# Reading a nanobody interface with an ATPase domain, variant by variant

The target is an ATP-binding region, ATPase domain protein from Actinomycetes.

Target sequence, possibly one domain of the protein: MSADFELRCTISPDLGYIRGLLSIHGRHHGLSGERLEDLLVAVNEAVTNVLDHGGRAGLVIARAHERGITVEVLDSGGGLTAEHLKAAHVDPTGKSGFGLWVIQHLCDQVTLEQTDRGSVLSLHFHHRPDAVDSQERRTTGKSGPRRATP

Starting nanobody, numbered sequentially rather than by an antibody scheme: DVQLVESGGGLVQPGGSLRLSCAASGFTISNYTMSWFRQAPGKEREFIGAIYPVGDAIYYAVSEKGRFTISRDNSKNTLYLQMNSLRPEDTAVYYCAATESLFGFLTEENMDYWGQGTLVTVSS

Backbone model:
């Protein structure tokens, strides 16, 4: 099983399928328990920001890799800036600032890139060292797309 | 009377492109997770990627990232695989498959229906 997979989802108001697919593939690629829940919450806040405050259209792209999972959230309308992230980090009480603060609190790293197609917010979740040492059940799901769900 | 029929395979030079089609009859693909697999000579059948029935979600194996694109046309009940920048290592029989499982893992064993395959040969 390769550690490098990609899941692409179009952003829509129905967030349930995004959470379901991220949960399955996140767990399969070794993200479990609290870290998986952190990923799901952070992605939910990022997608909600696109729907409520951005262009209402975009993509979620999750990629598994050896250090963990990176989720890119593309907002086709753009408008999210480094200044918004900085301001939310300092003072989350603004209208959209709490969600951005939550994202920055839950992720190991958050980055932002402006592209021709819109803004891309990248959410990085690393595997925890202690999770590695007790991996009989959790790695992997030790295996790629060829595994059944629980 | 369920049937999946792949087409569009053939001989192509390295760097070329092909578009494979999988026409379904006897069921509606919009309700299924539709997948592409391939089997190179002497190798196990390997998963390429899948398109889910909800949210236009698409899952790809990393080795095909960026060169292959999965899509579907529900009005024609047809699944597609666009393959670009083809290499000799892409030579294989390509199969489409379908399963009703929305969140099940995408293995050969979990597929409900299979096509007969179409041969793609990439040769310099």
């Amino acid at each position: 099983m390769s550690a490098d997979f990609e899941l692409r989802c179009t952003i829509s108001p129905d967030l349930g399928y995004i959470r379901g697919l991220l949960s399955i593939h996140g767990r399969h690629h070794g993200l479990s328990g609290e870290r998986l829940e952190d990923l799901l919450v952070a992605v939910n806040e990022a997608v909600t920001n696109v729907l409520d405050h951005g262009g209402r259209a975009g993509l979620v792209i999750a990629r598994a890799h050896e250090r963990g999972i990176t989720v890119e959230v593309l907002d086709s309308g753009g408008g999210l800036t480094a200044e918004h992230l900085k301001a939310a980090h300092v003072d989350p009480t603004g209208k959209s600032g709490f969600g951005l603060w939550v994202i920055q609190h839950l992720c190991d790293q958050v980055t932002l890139e402006q592209t021709d197609r819109g803004s891309v917010l990248s959410l990085h979740f690393h595997h925890r060292p202690d999770a590695v040492d007790s991996q009989e059940r959790r790695t992997t799901g030790k295996s790629g797309p060829r595994r059944a769900t629980p | 009377d369920v049937q999946l029929v792949e087409s569009g395979g053939g001989l192509v030079q390295p760097g070329g492109s092909l578009r494979l089609s999988c026409a379904a009859s006897g069921f509606t693909i919009s309700n299924y997770t539709m997948s592409w697999f391939r089997q190179a000579p002497g190798k196990e059948r390997e998963f390429i990627g899948a398109i889910y029935p909800v949210g236009d979600a698409i899952y790809y194996a990393v080795s095909e990232k960026g060169r292959f694109t999965i899509s579907r046309d529900n009005s024609k009940n047809t699944l597609y695989l666009q393959m670009n920048s083809l290499r000799p290592e892409d030579t294989a029989v390509y199969y489409c498959a379908a399963t009703e499982s929305l969140f099940g893992f995408l293995t050969e064993e979990n597929m409900d229906y299979w096509g007969q395959g179409t041969l793609v040969t990439v040769s310099s």

Every structure and binding change described here is a computational prediction, not a measurement.

## 1. What does p.Ile58Glu do in CDR2?

Result: Predicted affinity increases, and this variant becomes the best design so far.

The backbone of binder Ile58 hydrogen-bonds to the backbone of Arg8, on a target strand, and Glu58 keeps that bond. Although glutamate and arginine carry opposite charges, no salt bridge appears, so the contacts leave the gain unexplained.

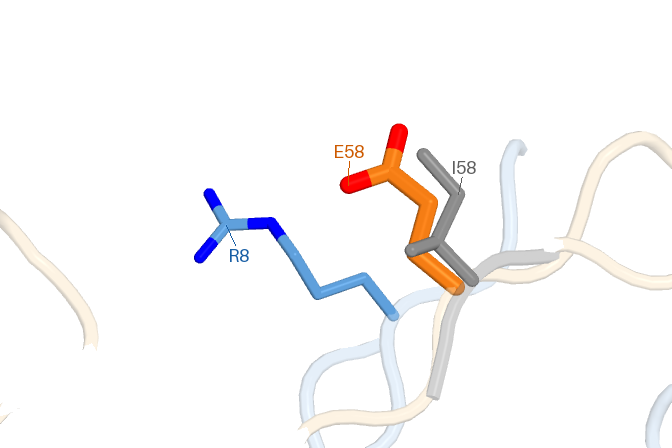
The p.Ile58Glu site beside target Arg8, with the old side chain in gray, the new one in orange and the target in blue. These views use one predicted model apiece and draw its polar contacts as dashes; the discussion ignores those that don't recur across predictions.

## 2. How does p.Asp56Ala + p.Tyr59Arg fare?

Result: This CDR2 pair is predicted to weaken binding greatly and is dropped.

Binder Asp56 only grazes target Arg8. Binder Tyr59 does much more, packing against target Phe5, Leu7 and His25 and hydrogen-bonding to His29. The variant cannot be placed reliably on the target. Putting a charged arginine against that largely nonpolar patch is a plausible cause, though the two substitutions are not tested separately.

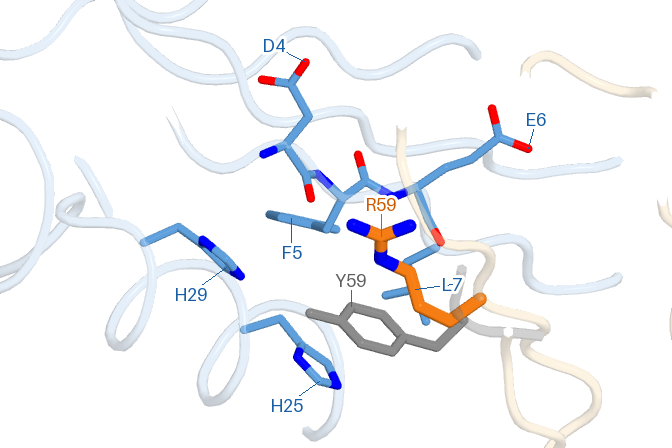
The p.Tyr59Arg substitution laid onto the earlier design's pose, near target Phe5, Leu7, His25 and His29.

## 3. What happens with p.Asn31Thr in CDR1?

Result: The variant ranks about the same, so Asn31 stays.

Neither asparagine nor threonine makes a lasting contact with the target here, which fits the lack of effect from exchanging these small polar residues.

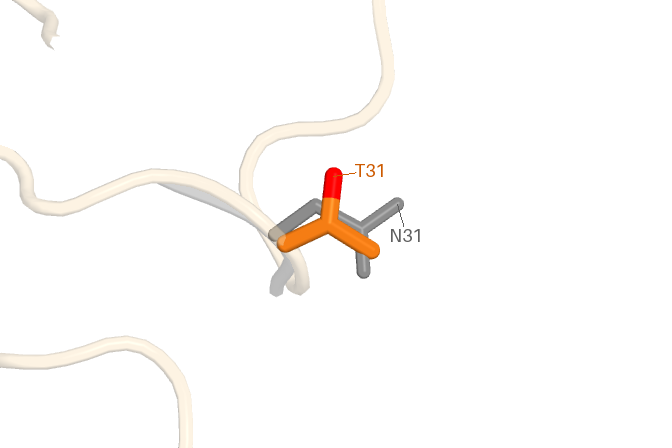
The p.Asn31Thr site, with no target residue close enough to draw.

## 4. What is the effect of p.Tyr59Asn?

Result: Predicted affinity decreases sharply, and the binder keeps Tyr59.

No dependable binding arrangement emerges. Asparagine can form hydrogen bonds, but it is short and polar. It probably cannot cover target Phe5 and Leu7 or reach toward the helix carrying His25 and His29, as tyrosine does.

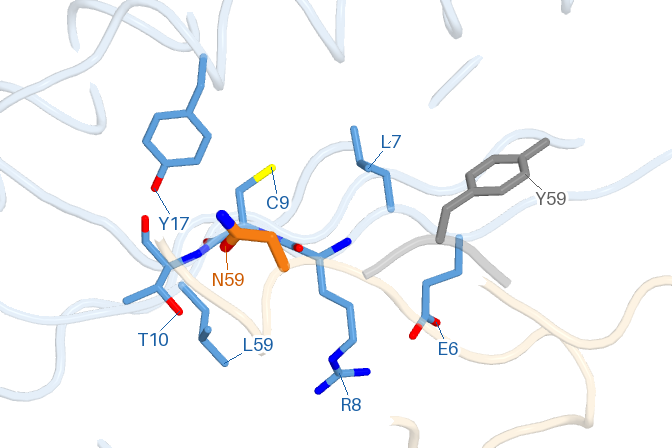
The p.Tyr59Asn substitution laid onto the earlier design's pose, with target residues including Glu6, Leu7, Arg8 and Tyr17.

## 5. How does the complex respond to p.Tyr52Leu?

Result: The substitution is predicted to destabilize the complex severely and is set aside.

Binder Tyr52, in CDR2, rests against Leu21 and hydrogen-bonds to His25 on the target's helical surface. With leucine, the binder's position becomes uncertain. Leucine is hydrophobic but lacks both the ring and the hydroxyl, suggesting that nonpolar character alone is not enough here.

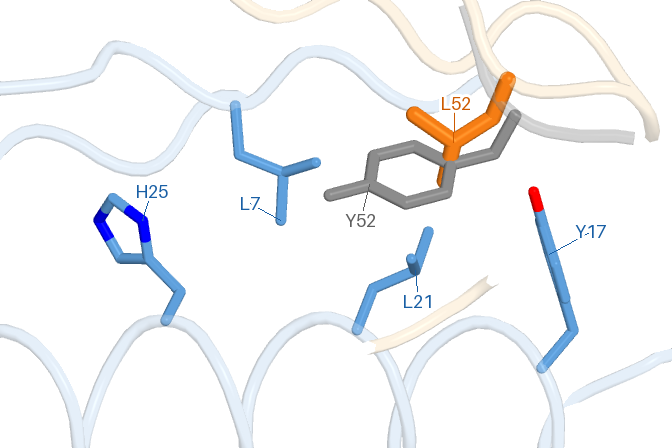
A view of p.Tyr52Leu with target Leu7, Tyr17, Leu21 and His25.

## 6. What about p.Tyr52Phe?

Result: This variant ranks far worse than the best design so far, so Tyr52 remains.

Phenylalanine preserves the ring and removes only the hydroxyl, yet the binder again finds no convincing placement. The hydrogen bond to target His25 is therefore a likely key contribution of Tyr52, and its loss would account for the leucine result too.

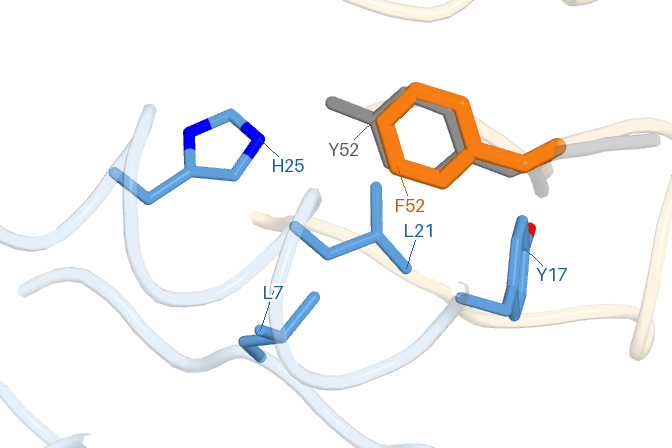
A view of p.Tyr52Phe with target Leu7, Tyr17, Leu21 and His25.

## 7. Where does p.Val54Gly + p.Leu106Pro rank?

Result: The pair is predicted to strengthen binding, and both substitutions join Glu58 in the best design so far.

In CDR2, binder Val54 lies against target Tyr17, a contact that Gly54 gives up. Position 106, in CDR3, has no persistent target contact as either leucine or proline. The new contacts arise elsewhere: the backbone of binder Pro53 hydrogen-bonds to target Tyr17, binder Tyr59 adds packing against target Glu6, and binder Ala61 meets target Phe5.

Glycine allows unusual backbone angles and may let CDR2 settle differently, while proline may restrict CDR3. Because they arrive together, neither can be given the credit.

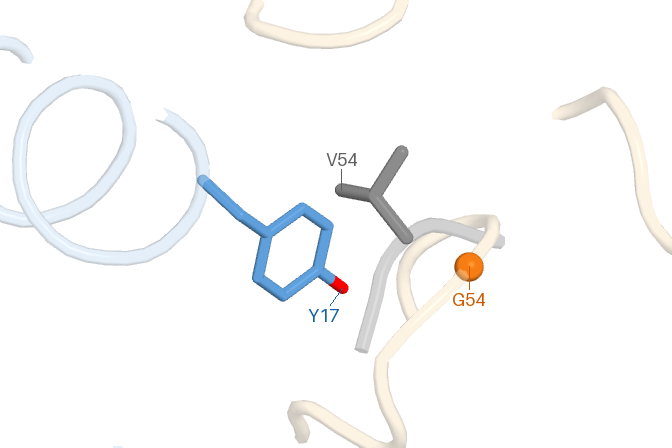
The p.Val54Gly site next to target Tyr17.

## 8. What follows from p.Tyr59Met + p.Phe103Tyr?

Result: Predicted affinity is essentially unchanged, and neither substitution is kept.

Binder Met59 still covers target Phe5 and Leu7, but loses tyrosine's contacts with Glu6 and His25 and its hydrogen bond to His29. In CDR3, binder Phe103 touches target Tyr17, Gly20, Leu21 and Ile24, whereas Tyr103 retains only Ile24. Meanwhile, binder Phe47 and Phe105 gain packing against target Phe5, and binder Tyr60 against target Arg8.

Set beside the arginine and asparagine variants, this suggests that hydrophobic coverage matters more at position 59 than the hydrogen bond. The second substitution and the new contacts could, however, be masking a cost.

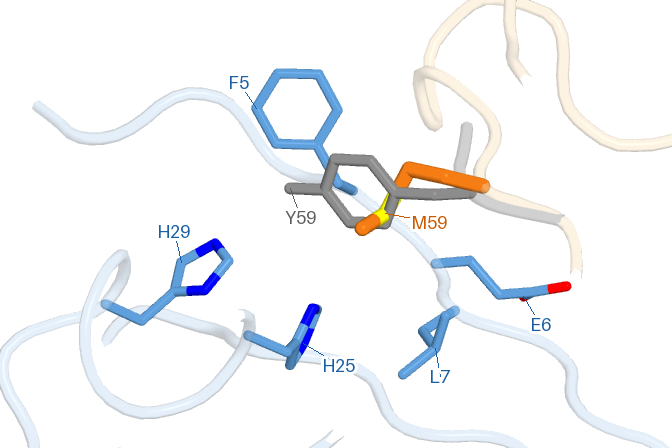
The p.Tyr59Met site among target Phe5, Glu6, Leu7, His25 and His29.

## 9. How does p.Phe103Trp compare?

Result: It ranks about level with the best design so far, which keeps Phe103.

Tryptophan holds on to target Leu21 and Ile24 but loses Tyr17 and Gly20. Along with the tyrosine variant, this implies that the position accepts different aromatic rings without depending on their exact contacts.

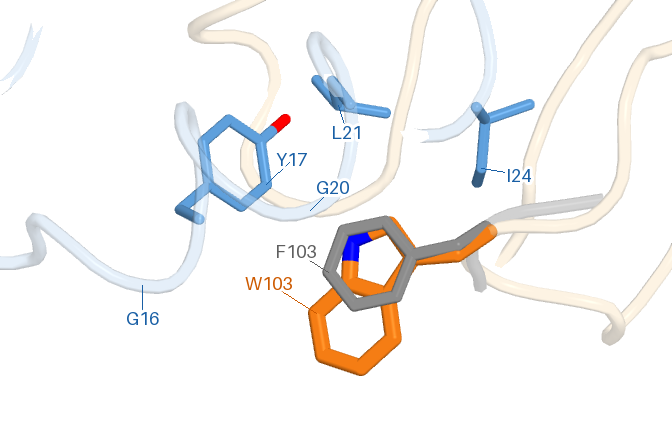
The p.Phe103Trp site beside target Gly16, Tyr17, Gly20, Leu21 and Ile24.

## 10. What does p.Thr99Leu do in CDR3?

Result: The substitution is predicted to stabilize the complex, and Leu99 is carried forward.

Neither residue contacts the target consistently, so the interface offers no direct explanation. Leucine might improve packing within the nanobody and support CDR3, but that is conjecture.

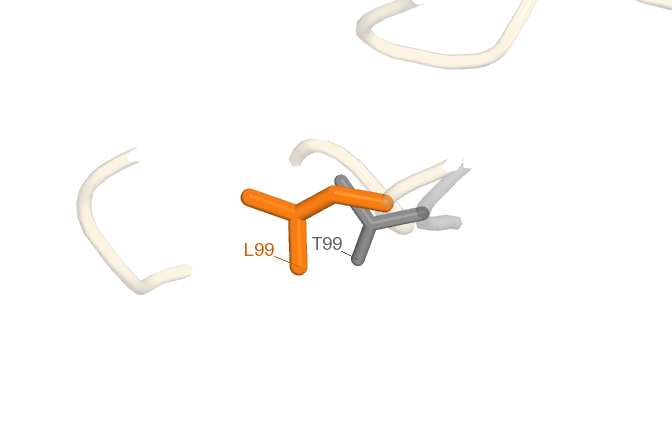
The p.Thr99Leu site, with no target residue near enough to show.

## 11. How does p.Pro53Leu fare in CDR2?

Result: Predicted affinity decreases, so Pro53 stays.

Both residues make the backbone hydrogen bond to target Tyr17, and no lost contact accounts for the drop. Proline's ring limits backbone motion, which may help hold this loop in a shape suited to the target.

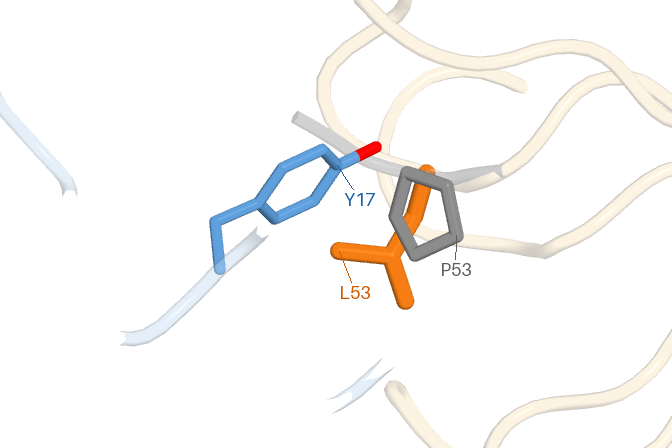
A close-up of p.Pro53Leu and target Tyr17.

## 12. What is the effect of p.Ala57Val?

Result: The variant ranks worse and is not adopted.

Binder Ala57, in CDR2, sits against target Cys9 and Tyr17, where strand meets helix. Valine keeps Cys9 and reaches Leu7 and Leu21, but loses Tyr17. Binder Val62 also gains contact with target Glu6, and binder Leu102 forms a backbone hydrogen bond to target Tyr17.

Added contacts need not mean a better fit. The branched valine may crowd a space that suits alanine's methyl group, shifting the surrounding interface.

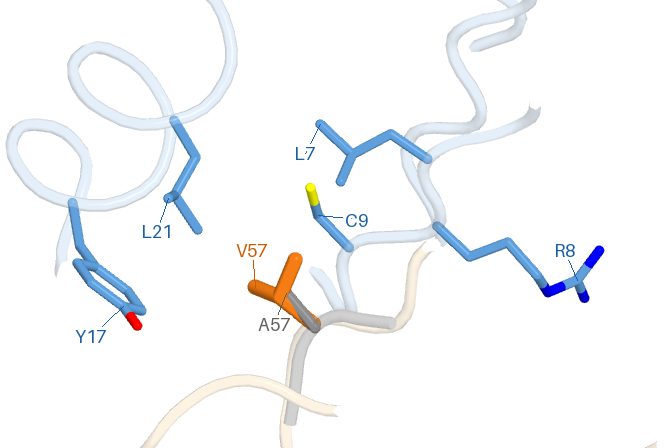
The p.Ala57Val site with target Leu7, Arg8, Cys9, Tyr17 and Leu21.

## 13. What happens with p.Gly55Ile + p.Ala57Gln?

Result: Together these substitutions are predicted to weaken binding drastically, and both are discarded.

In the best design so far, binder Gly55 just brushes target Tyr17, while Ala57 nestles against target Cys9 and Tyr17. The variant yields no trustworthy bound structure. Glutamine may overfill the space at 57, as valine seems to, and isoleucine may strain the loop at 55. Either or both could be responsible.

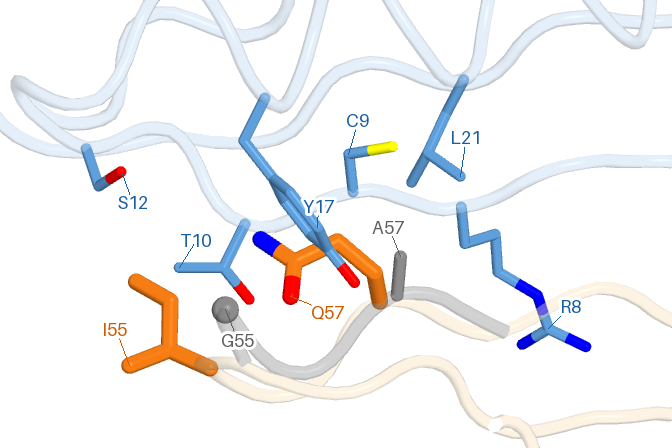
A view of p.Gly55Ile + p.Ala57Gln with target residues including Cys9, Thr10, Tyr17 and Leu21.

## 14. How does the complex respond to p.Glu58Lys?

Result: Predicted affinity holds roughly steady, and Glu58 is retained.

Lysine preserves the backbone hydrogen bond with target Arg8. In the framework, binder Lys65 loses its packing and salt bridge with target Glu6, while binder Val62 gains contact with that residue.

Since reversing the charge makes little difference, attraction to Arg8 is an unlikely reason for glutamate's advantage over isoleucine. The position may simply prefer a flexible polar side chain.

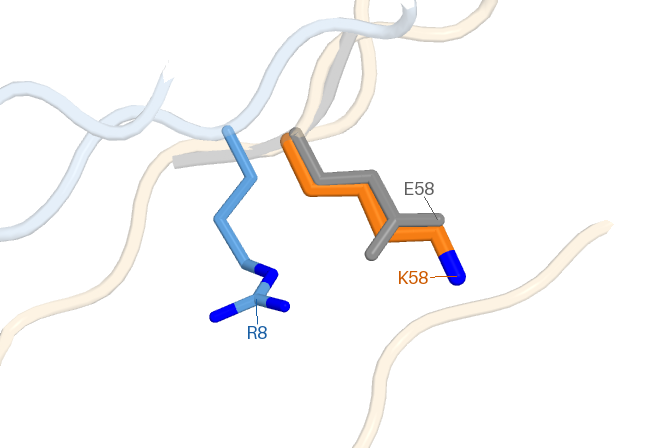
A close-up of p.Glu58Lys and target Arg8.

## 15. What does p.Gly104Ala do in CDR3?

Result: The ranking is about the same, so Gly104 stays.

Glycine and alanine both only skim target Ile24. Binder Asp56 picks up a contact with target Thr10, with no evident benefit. There appears to be room for a methyl group here, but little for it to do.

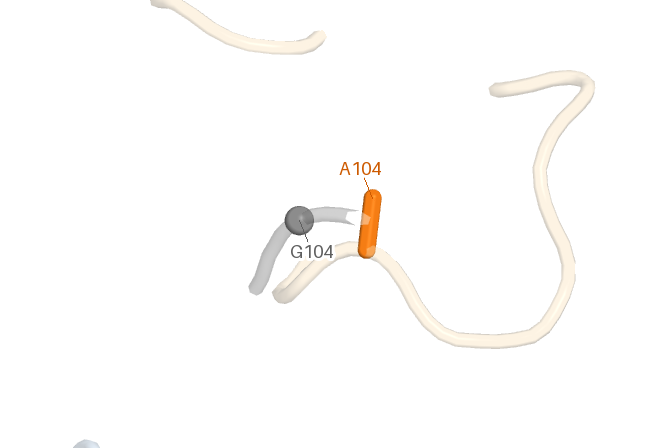
The p.Gly104Ala site, with no target residue within drawing range.

## Which design ranks highest overall?

The best design carries p.Val54Gly + p.Ile58Glu + p.Thr99Leu + p.Leu106Pro. It ranks far better than the start, and its interface is predicted with moderate confidence.

Final sequence: DVQLVESGGGLVQPGGSLRLSCAASGFTISNYTMSWFRQAPGKEREFIGAIYPGGDAEYYAVSEKGRFTISRDNSKNTLYLQMNSLRPEDTAVYYCAALESLFGFPTEENMDYWGQGTLVTVSS

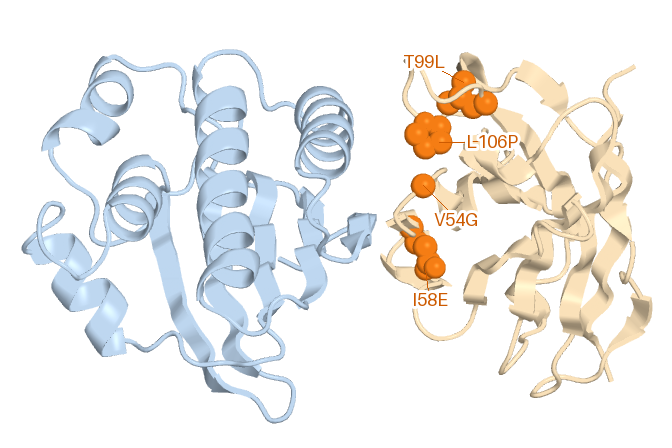
The whole final complex, with the target in pale blue, the binder in pale orange and side chains that differ from the start as orange spheres.

## What does this target want from a binder?

The predictions favor a binder that pairs with the target's strand while covering the neighboring helical surface. Binder Glu58, Tyr60 and Val62 make backbone hydrogen bonds with target Arg8, Glu6 and Asp4, respectively. Framework residues Phe47, Ala61 and Val62 gather around target Phe5, and binder Lys65 forms a salt bridge with target Glu6, though that bridge seems dispensable. On the helical side, binder Phe105 lies against target Ile24, His25 and His28.

The clearest side-chain preferences lie in the binder's CDR2. Position 52 favors tyrosine, apparently for its hydrogen bond to target His25. Position 59 favors a sizeable hydrophobic group over target Phe5 and Leu7: tyrosine, or perhaps methionine, which is seen only in a pair. Proline suits 53, small alanine suits 57, and either glutamate or lysine suits 58.

The predictions also favor binder Leu99 and the Gly54 and Pro106 pair, probably through indirect effects, while 103 tolerates other aromatics and 104 accepts alanine. They argue against removing the hydroxyl at 52, exchanging proline for leucine at 53, adding bulk at 57, or placing a short polar residue, and probably a charged one, at 59.